Our target is a DUF6894 domain-containing protein from Sphingomonadales.

Here is its sequence: MARYNIELRTESRVSETLQVEKADLTELRIEVARFVGDLLKDHANQIWIDEDWRVDVTDQTGLILYVMQITATNSAATAPLRR

And here is our starting nanobody, numbered sequentially along the chain: QVQLQESGGGLVQAGGSLRLSCAASGSTSSIIERDWDRQAPGKQRELVATIKKDGSTNYADSVKGRFTISRDNAKNTVYLQMNSLKPEDTAVYYCNASVPYRNSYKLTYWGQGTQVTVSS

The two are predicted to dock like this:
């Protein structure tokens, strides 16, 4: 079992960090996806405001193992001339 | 869901003192731990002080005897009293609060940070 950090970054700053313990990296990636699902559910409108979320997964030494990016943007059909 | 607001940062001479505050709002009843971390430019964020729900505290070796974490439960606020400040204490100081998540995990919310600058 090893300890990992799953860190949500928005444009402005780090906002949330989840600490997990997992035995293998496949299970770790599944937990990252579950956490991102919870973030999208709990902050359903915020991704449209921020447009980009970056999730960094690091080990105990701070080495980045995985990155997940989530992007939401309006098409030309719904975009105003400014945001 | 916890929102955190730091205050009390600023410029101070070496040997001086400064008191940081961190007010918590939102779903604060589930908080099990409040921490102060700091990050100097080009350095990794490091834990400075911890206060747990039961009142127990821990400190980084570099600040022991100089810094004190305390809590005002009525105001949902934690403080960091920083005495005998040194130039190497210069950093952005972040407060955070941790809650249980999915039974056994720890979810941590972060404040925006407050700058502390110690001049020599």
């Amino acid at each position: 079992m090893a300890r990992y950090n799953i860190e949500l970054r928005t444009e402005s700053r780090v906002s949330e960090t989840l600490q997990v313990e997992k035995a293998d990296l496949t299970e770790l990636r599944i937990e990252v996806a579950r956490f991102v699902g919870d973030l999208l559910k709990d902050h359903a409108n915020q991704i449209w405001i921020d447009e980009d979320w970056r999730v960094d997964v690091t080990d105990q030494t701070g080495l980045i193992l995985y990155v997940m990016q989530i992007t939401a943007t309006n098409s030309a059909a719904t975009a105003p001339l400014r945001r | 869901q916890v929102q955190l607001q730091e205050s009390g940062g600023g410029l101070v001479q070496a040997g001086g003192s400064l008191r940081l505050s961190c007010a918590a709002s939102g779903s604060t009843s589930s908080i099990i731990e409040r921490d102060w971390d700091r990050q100097a430019p080009g350095k990794q964020r490091e834990l400075v002080a911890t206060i747990k729900k039961d009142g127990s505290t821990n400190y980084a070796d570099s600040v022991k005897g100089r810094f004190t974490i305390s809590r005002d439960n009525a105001k949902n606020t934690v403080y960091l009293q920083m005495n005998s400040l040194k130039p190497e204490d210069t950093a952005v100081y972040y407060c955070n609060a941790s809650v249980p998540y999915r039974n056994s995990y720890k979810l941590t919310y972060w404040g925006q940070g407050t700058q502390v600058t110690v001049s020599s």

Every structure and binding effect we discuss is computed, and none is measured.

## Mutant 1: L107I/T108R

In our computational screen, L107I/T108R is predicted to weaken binding relative to the starting design, our first template. Both positions sit in the binder's CDR3 loop. L107 rests against the target's hydrophobic L18 and F35, while T108 makes a backbone hydrogen bond with target strand residue T17. The mutant cannot be placed reliably on the target, and with two mutations together, we cannot apportion the blame.

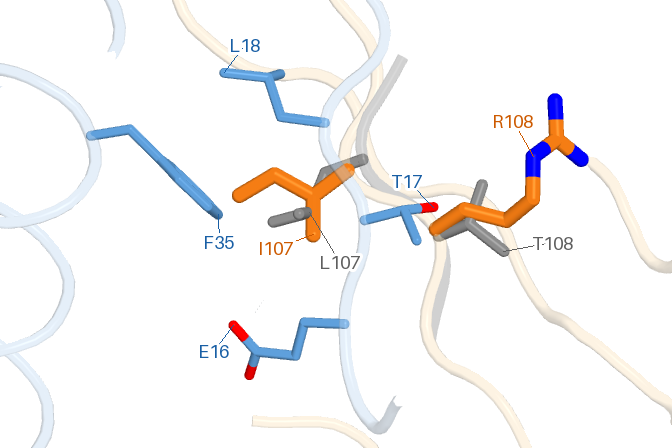
L107I/T108R near target E16, T17, L18 and F35, with old side chains in gray, new ones in orange and target residues in blue. Here and below, any dashes link polar atoms that lie close in one sampled model; only those that persist from model to model count as bonds in the text.

## Mutant 2: L107R

Following L107R, we expect this binder to hold the target far less tightly. Arginine brings a charge to where leucine meets target L18 and F35, which may be hard to accommodate in this loop. With no dependable pose to inspect, that remains an inference.

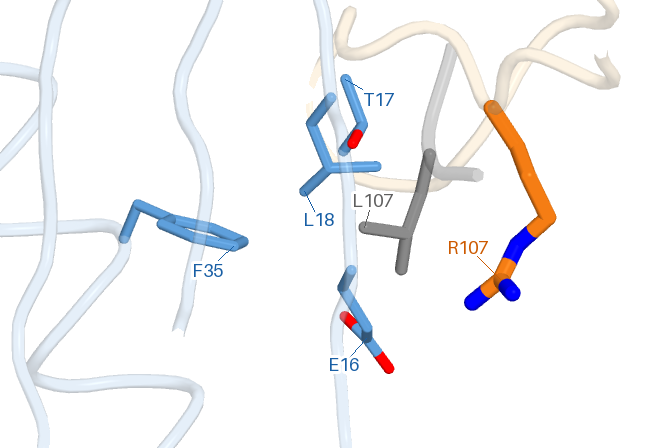
L107R beside target E16, T17, L18 and F35.

## Mutant 3: L107F

L107F probably impairs binding severely, according to the prediction. Phenylalanine keeps the position hydrophobic, yet no convincing complex emerges. So being greasy seems insufficient: a rigid ring may fit against target L18 and F35 less comfortably than leucine does.

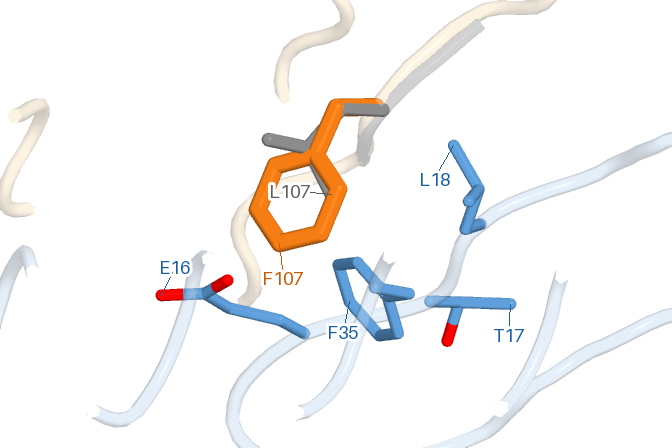
L107F laid onto the template's pose, with target E16, T17, L18 and F35.

## Mutant 4: T108L

Our screen predicts that T108L greatly weakens binding. The bond to target T17 uses the backbone, so in principle leucine could keep it, but the binder's placement becomes uncertain. Perhaps threonine, whose branched side chain favors extended strands, helps hold that backbone in shape.

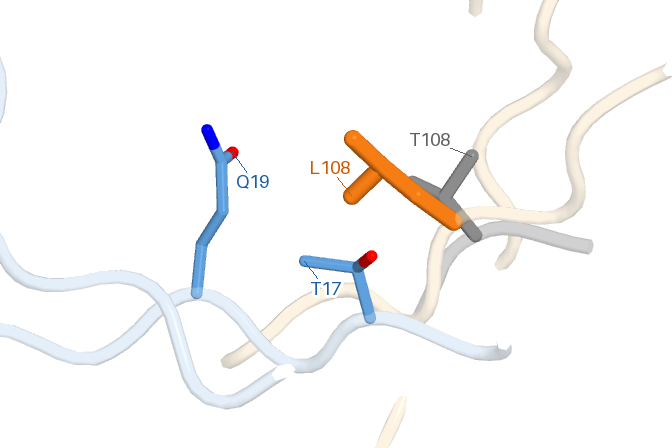
T108L opposite target T17 and Q19.

## Mutant 5: Y101R

With Y101R, the binder is expected to bind much less tightly. This CDR3 tyrosine does two jobs, leaning on target L18 and F35 and hydrogen bonding to target D38. You might imagine arginine pairing with that aspartate, but we get no trustworthy pose. Losing the aromatic packing is a plausible cause.

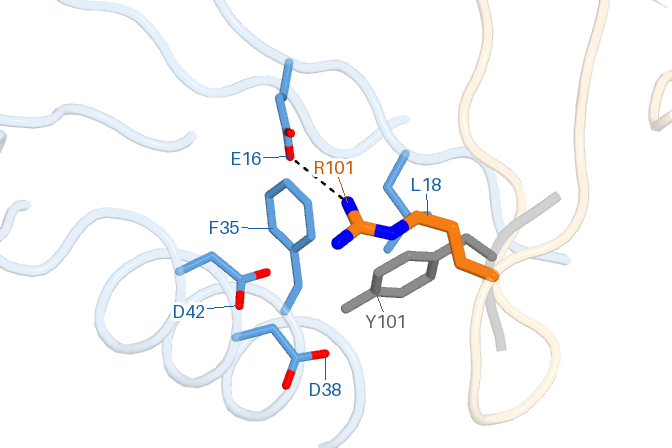
Y101R among target E16, L18, F35, D38 and D42.

## Mutant 6: S104D

S104D probably improves binding, as modelled, and becomes our new template. Neither serine nor aspartate at this CDR3 position keeps a steady contact with the target. Elsewhere, the binder's framework R45 comes near target R9, a meeting of like charges that should hardly help. The contacts don't explain this gain.

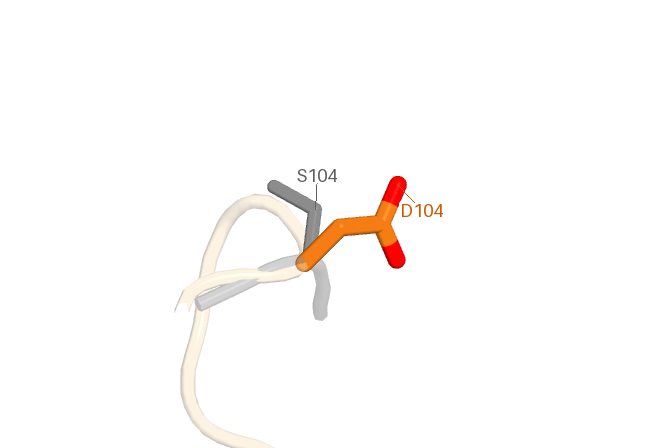
S104D, with no target residue close enough to be drawn.

## Mutant 7: L107R

On the template carrying D104, L107R is predicted to weaken binding sharply. This time we can see what the arginine does: it forms a salt bridge with target E16, but gives up leucine's packing against target L18 and F35. Apparently that bridge does not repay the lost hydrophobic contact, and the template stays as it is.

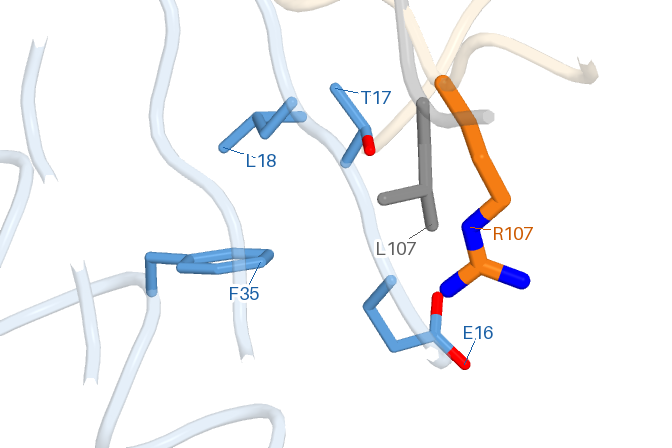
L107R in the D104 background, near target E16, T17, L18 and F35.

## Mutant 8: Y105S/L107R

Following Y105S/L107R, we expect tighter binding, and we carry both mutations forward. At CDR3 position 105, serine still touches target L18 and V20, though it loses tyrosine's packing on target E31 and its hydrogen bonds to K22 and E31. The binder's R107 now bridges to both E16 and D42 on the target and lies against F35. Framework W110 trades packing on target V14 for T17.

Notice that only Y105S separates this from the previous mutant, so serine helps when arginine is present. Perhaps the smaller side chain lets the loop settle where arginine can reach both acids.

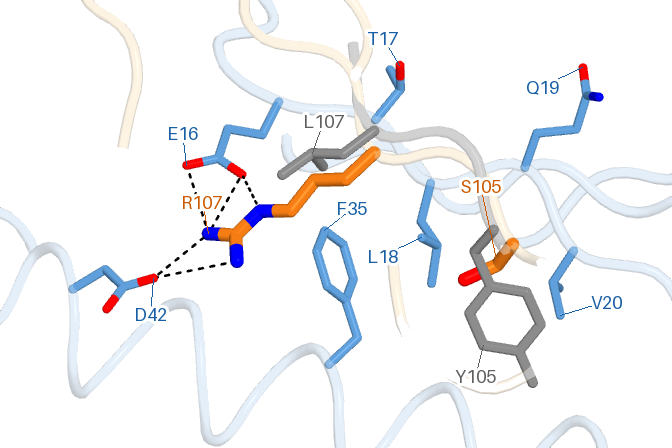
Y105S/L107R with target E16, L18, V20, F35 and D42 among the surrounding residues.

## Mutant 9: Y101F

Y101F probably improves binding, the prediction says, so it joins the template. Removing the hydroxyl costs the hydrogen bond to target D38. The ring now rests on target L18 and D38 instead of L18 and F35, and the binder's R107 gains contact with L18 too. That hydrogen bond seems dispensable, and a less polar ring may let these neighbors nestle better.

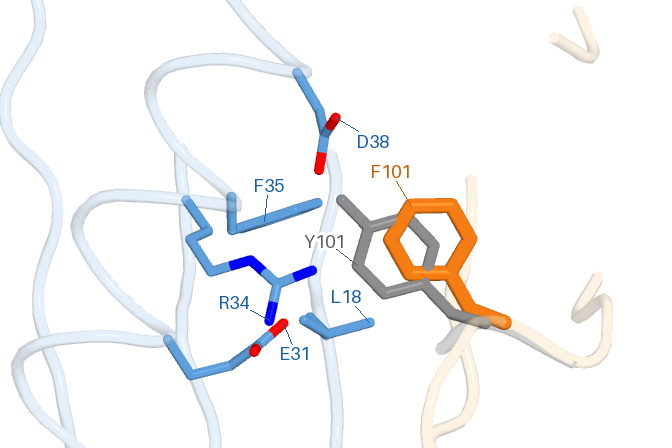
Y101F facing target L18, E31, R34, F35 and D38.

## Mutant 10: R102H/S105N

In our screen, R102H/S105N is predicted to weaken binding substantially. The template's R102, also in CDR3, forms salt bridges with E31 and D38 on the target's helix, despite sitting near its positive R34. Histidine keeps only the packing against R34. Meanwhile, asparagine at 105 touches target V20 but loses L18, and binder N103 gains a hydrogen bond to target E31. The missing salt bridges are a likely cause, though we cannot separate the mutations.

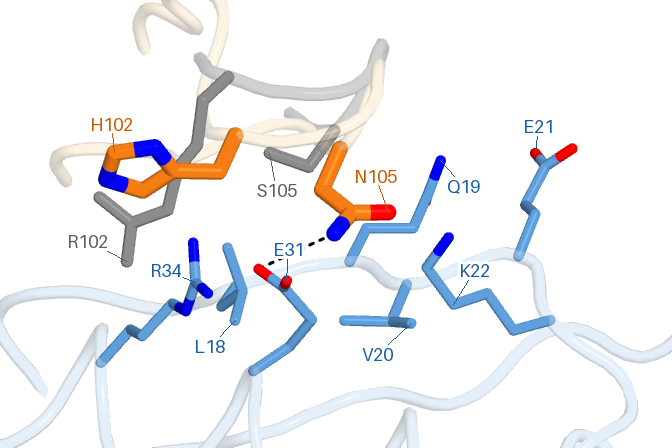
R102H/S105N near target residues including L18, V20, E31 and R34.

## Mutant 11: R102Q/Y109R

After R102Q/Y109R, the binder is expected to grip the target far less tightly. Glutamine, like histidine, stays against target R34 without bridging to E31 or D38. At the end of CDR3, R109 packs against target E16 as tyrosine does, with no new salt bridge. Suspicion again falls on the lost charge at 102, although Y109R may contribute.

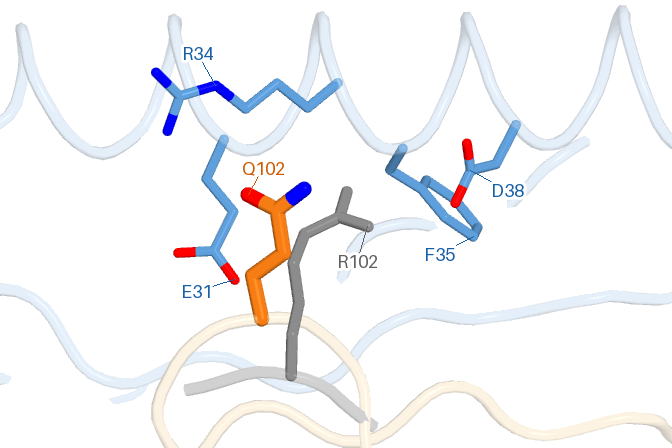
R102Q beside target E31, R34, F35 and D38.

## Mutant 12: K106H

K106H probably impairs binding, by our computation. This CDR3 residue keeps its backbone hydrogen bond with target Q19, but lysine's packing against Q19 disappears, and binder R107 slips off target L18. A long, flexible side chain may lie along this strand better than a short ring, so lysine stays.

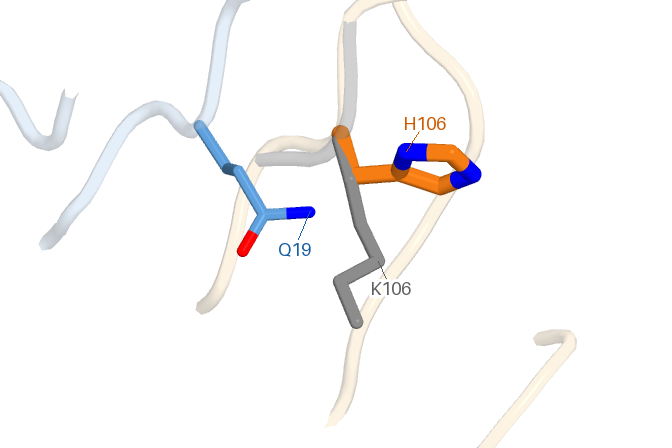
K106H opposite target Q19.

## Mutant 13: F101K/R102F

The screen predicts much weaker binding for F101K/R102F. We have effectively swapped the ring and the positive charge, and no reliable complex results. Presumably their order matters: in the template, the ring meets target L18 and D38 while the charge reaches E31 and D38. Either mutation, or both, could be responsible.

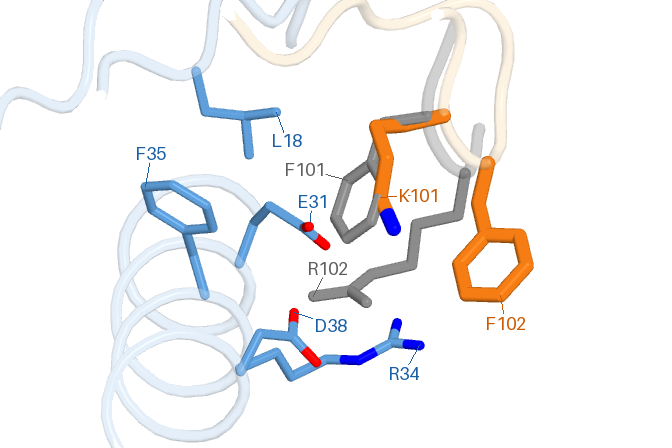
F101K/R102F laid onto the template's pose, with target L18, E31, R34, F35 and D38.

## Mutant 14: R107L

Following R107L, we expect far looser binding. The restored leucine still contacts target L18 and F35, but it cannot make the salt bridges to E16 and D42. Binder Q1 also loses touch with target D42, and binder F101 with target D38. Remember that leucine beats arginine in the templates carrying Y105. Here the preference reverses, plausibly because arginine now supplies both packing and charge pairing.

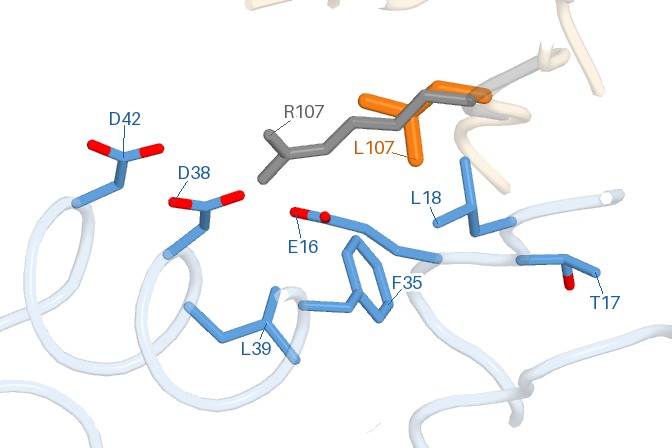
R107L among target residues including E16, L18, F35 and D42.

## Mutant 15: Y109P

Y109P probably impairs binding badly, as predicted here. The tyrosine lies against target E16, between binder T108 and W110, whose backbones bond to target T17 and S15. Proline removes the aromatic ring and constrains the backbone, so it may distort this strand pairing. The mutant's placement is too uncertain for us to check.

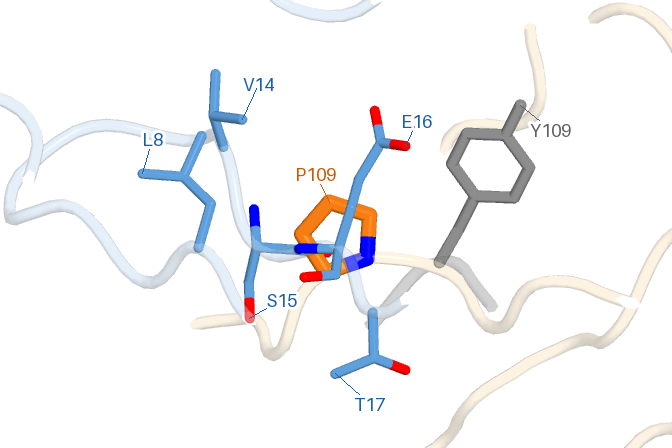
Y109P laid onto the template's pose, with target L8, V14, S15, E16 and T17.

## Mutant 16: N103Y

In our screen, N103Y is predicted to leave binding about the same. This CDR3 asparagine only grazes target E31 and R34, and tyrosine finds no lasting contact. Binder R102 stops packing against target R34, at little apparent cost. Position 103 seems peripheral, and the template keeps its asparagine.

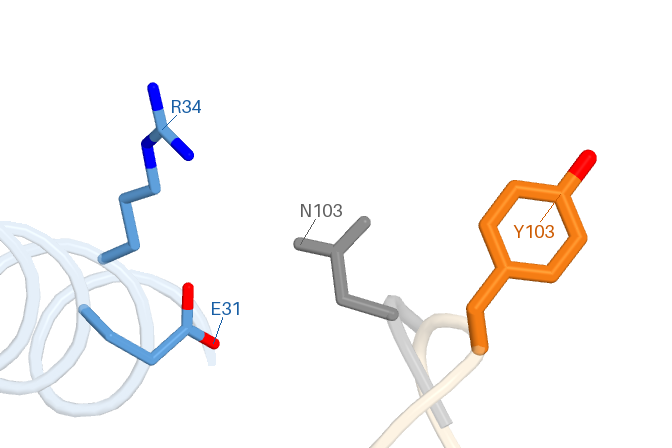
N103Y near target E31 and R34.

## What this target wants

Our best design is mutant 9, which carries Y101F/S104D/Y105S/L107R and is predicted to bind far better than the start, with a confidently modelled interface.

Here is its sequence: QVQLQESGGGLVQAGGSLRLSCAASGSTSSIIERDWDRQAPGKQRELVATIKKDGSTNYADSVKGRFTISRDNAKNTVYLQMNSLKPEDTAVYYCNASVPFRNDSKRTYWGQGTQVTVSS

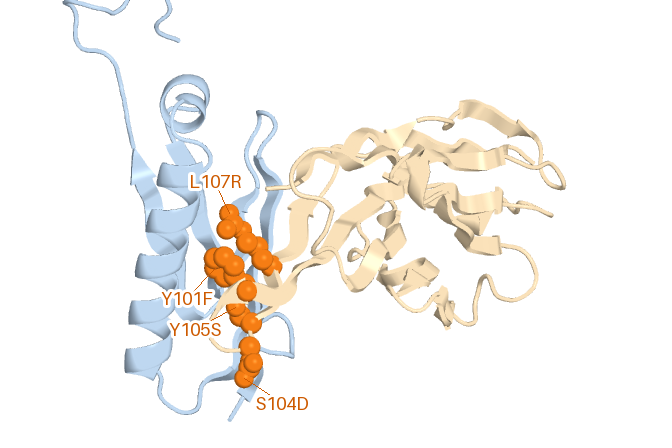
The whole final complex, with the target in pale blue, the binder in pale orange and the side chains of Y101F/S104D/Y105S/L107R as orange spheres.

So what do the predictions favor? First, they favor a binder that runs alongside the target's strand, with the backbones of K106, T108 and W110 bonding to target Q19, T17 and S15. Side chains seem to matter even here: keep the long lysine at 106, the branched threonine at 108 and the tyrosine at 109, and avoid histidine, leucine and proline, respectively.

Second, they favor covering the hydrophobic patch around target L18 and F35 while pairing with the acids beside it. That means an aromatic ring at binder position 101, preferably phenylalanine, an arginine at 102 for target E31 and D38, and an arginine at 107 for target E16 and D42. Avoid a positive charge at 101, and be wary of replacing R102, although it is only ever mutated alongside another residue.

Finally, they favor a particular combination. Aspartate at 104 helps for reasons the contacts don't reveal, and arginine at 107 is favored with the small serine at 105, but not with the bulky tyrosine there.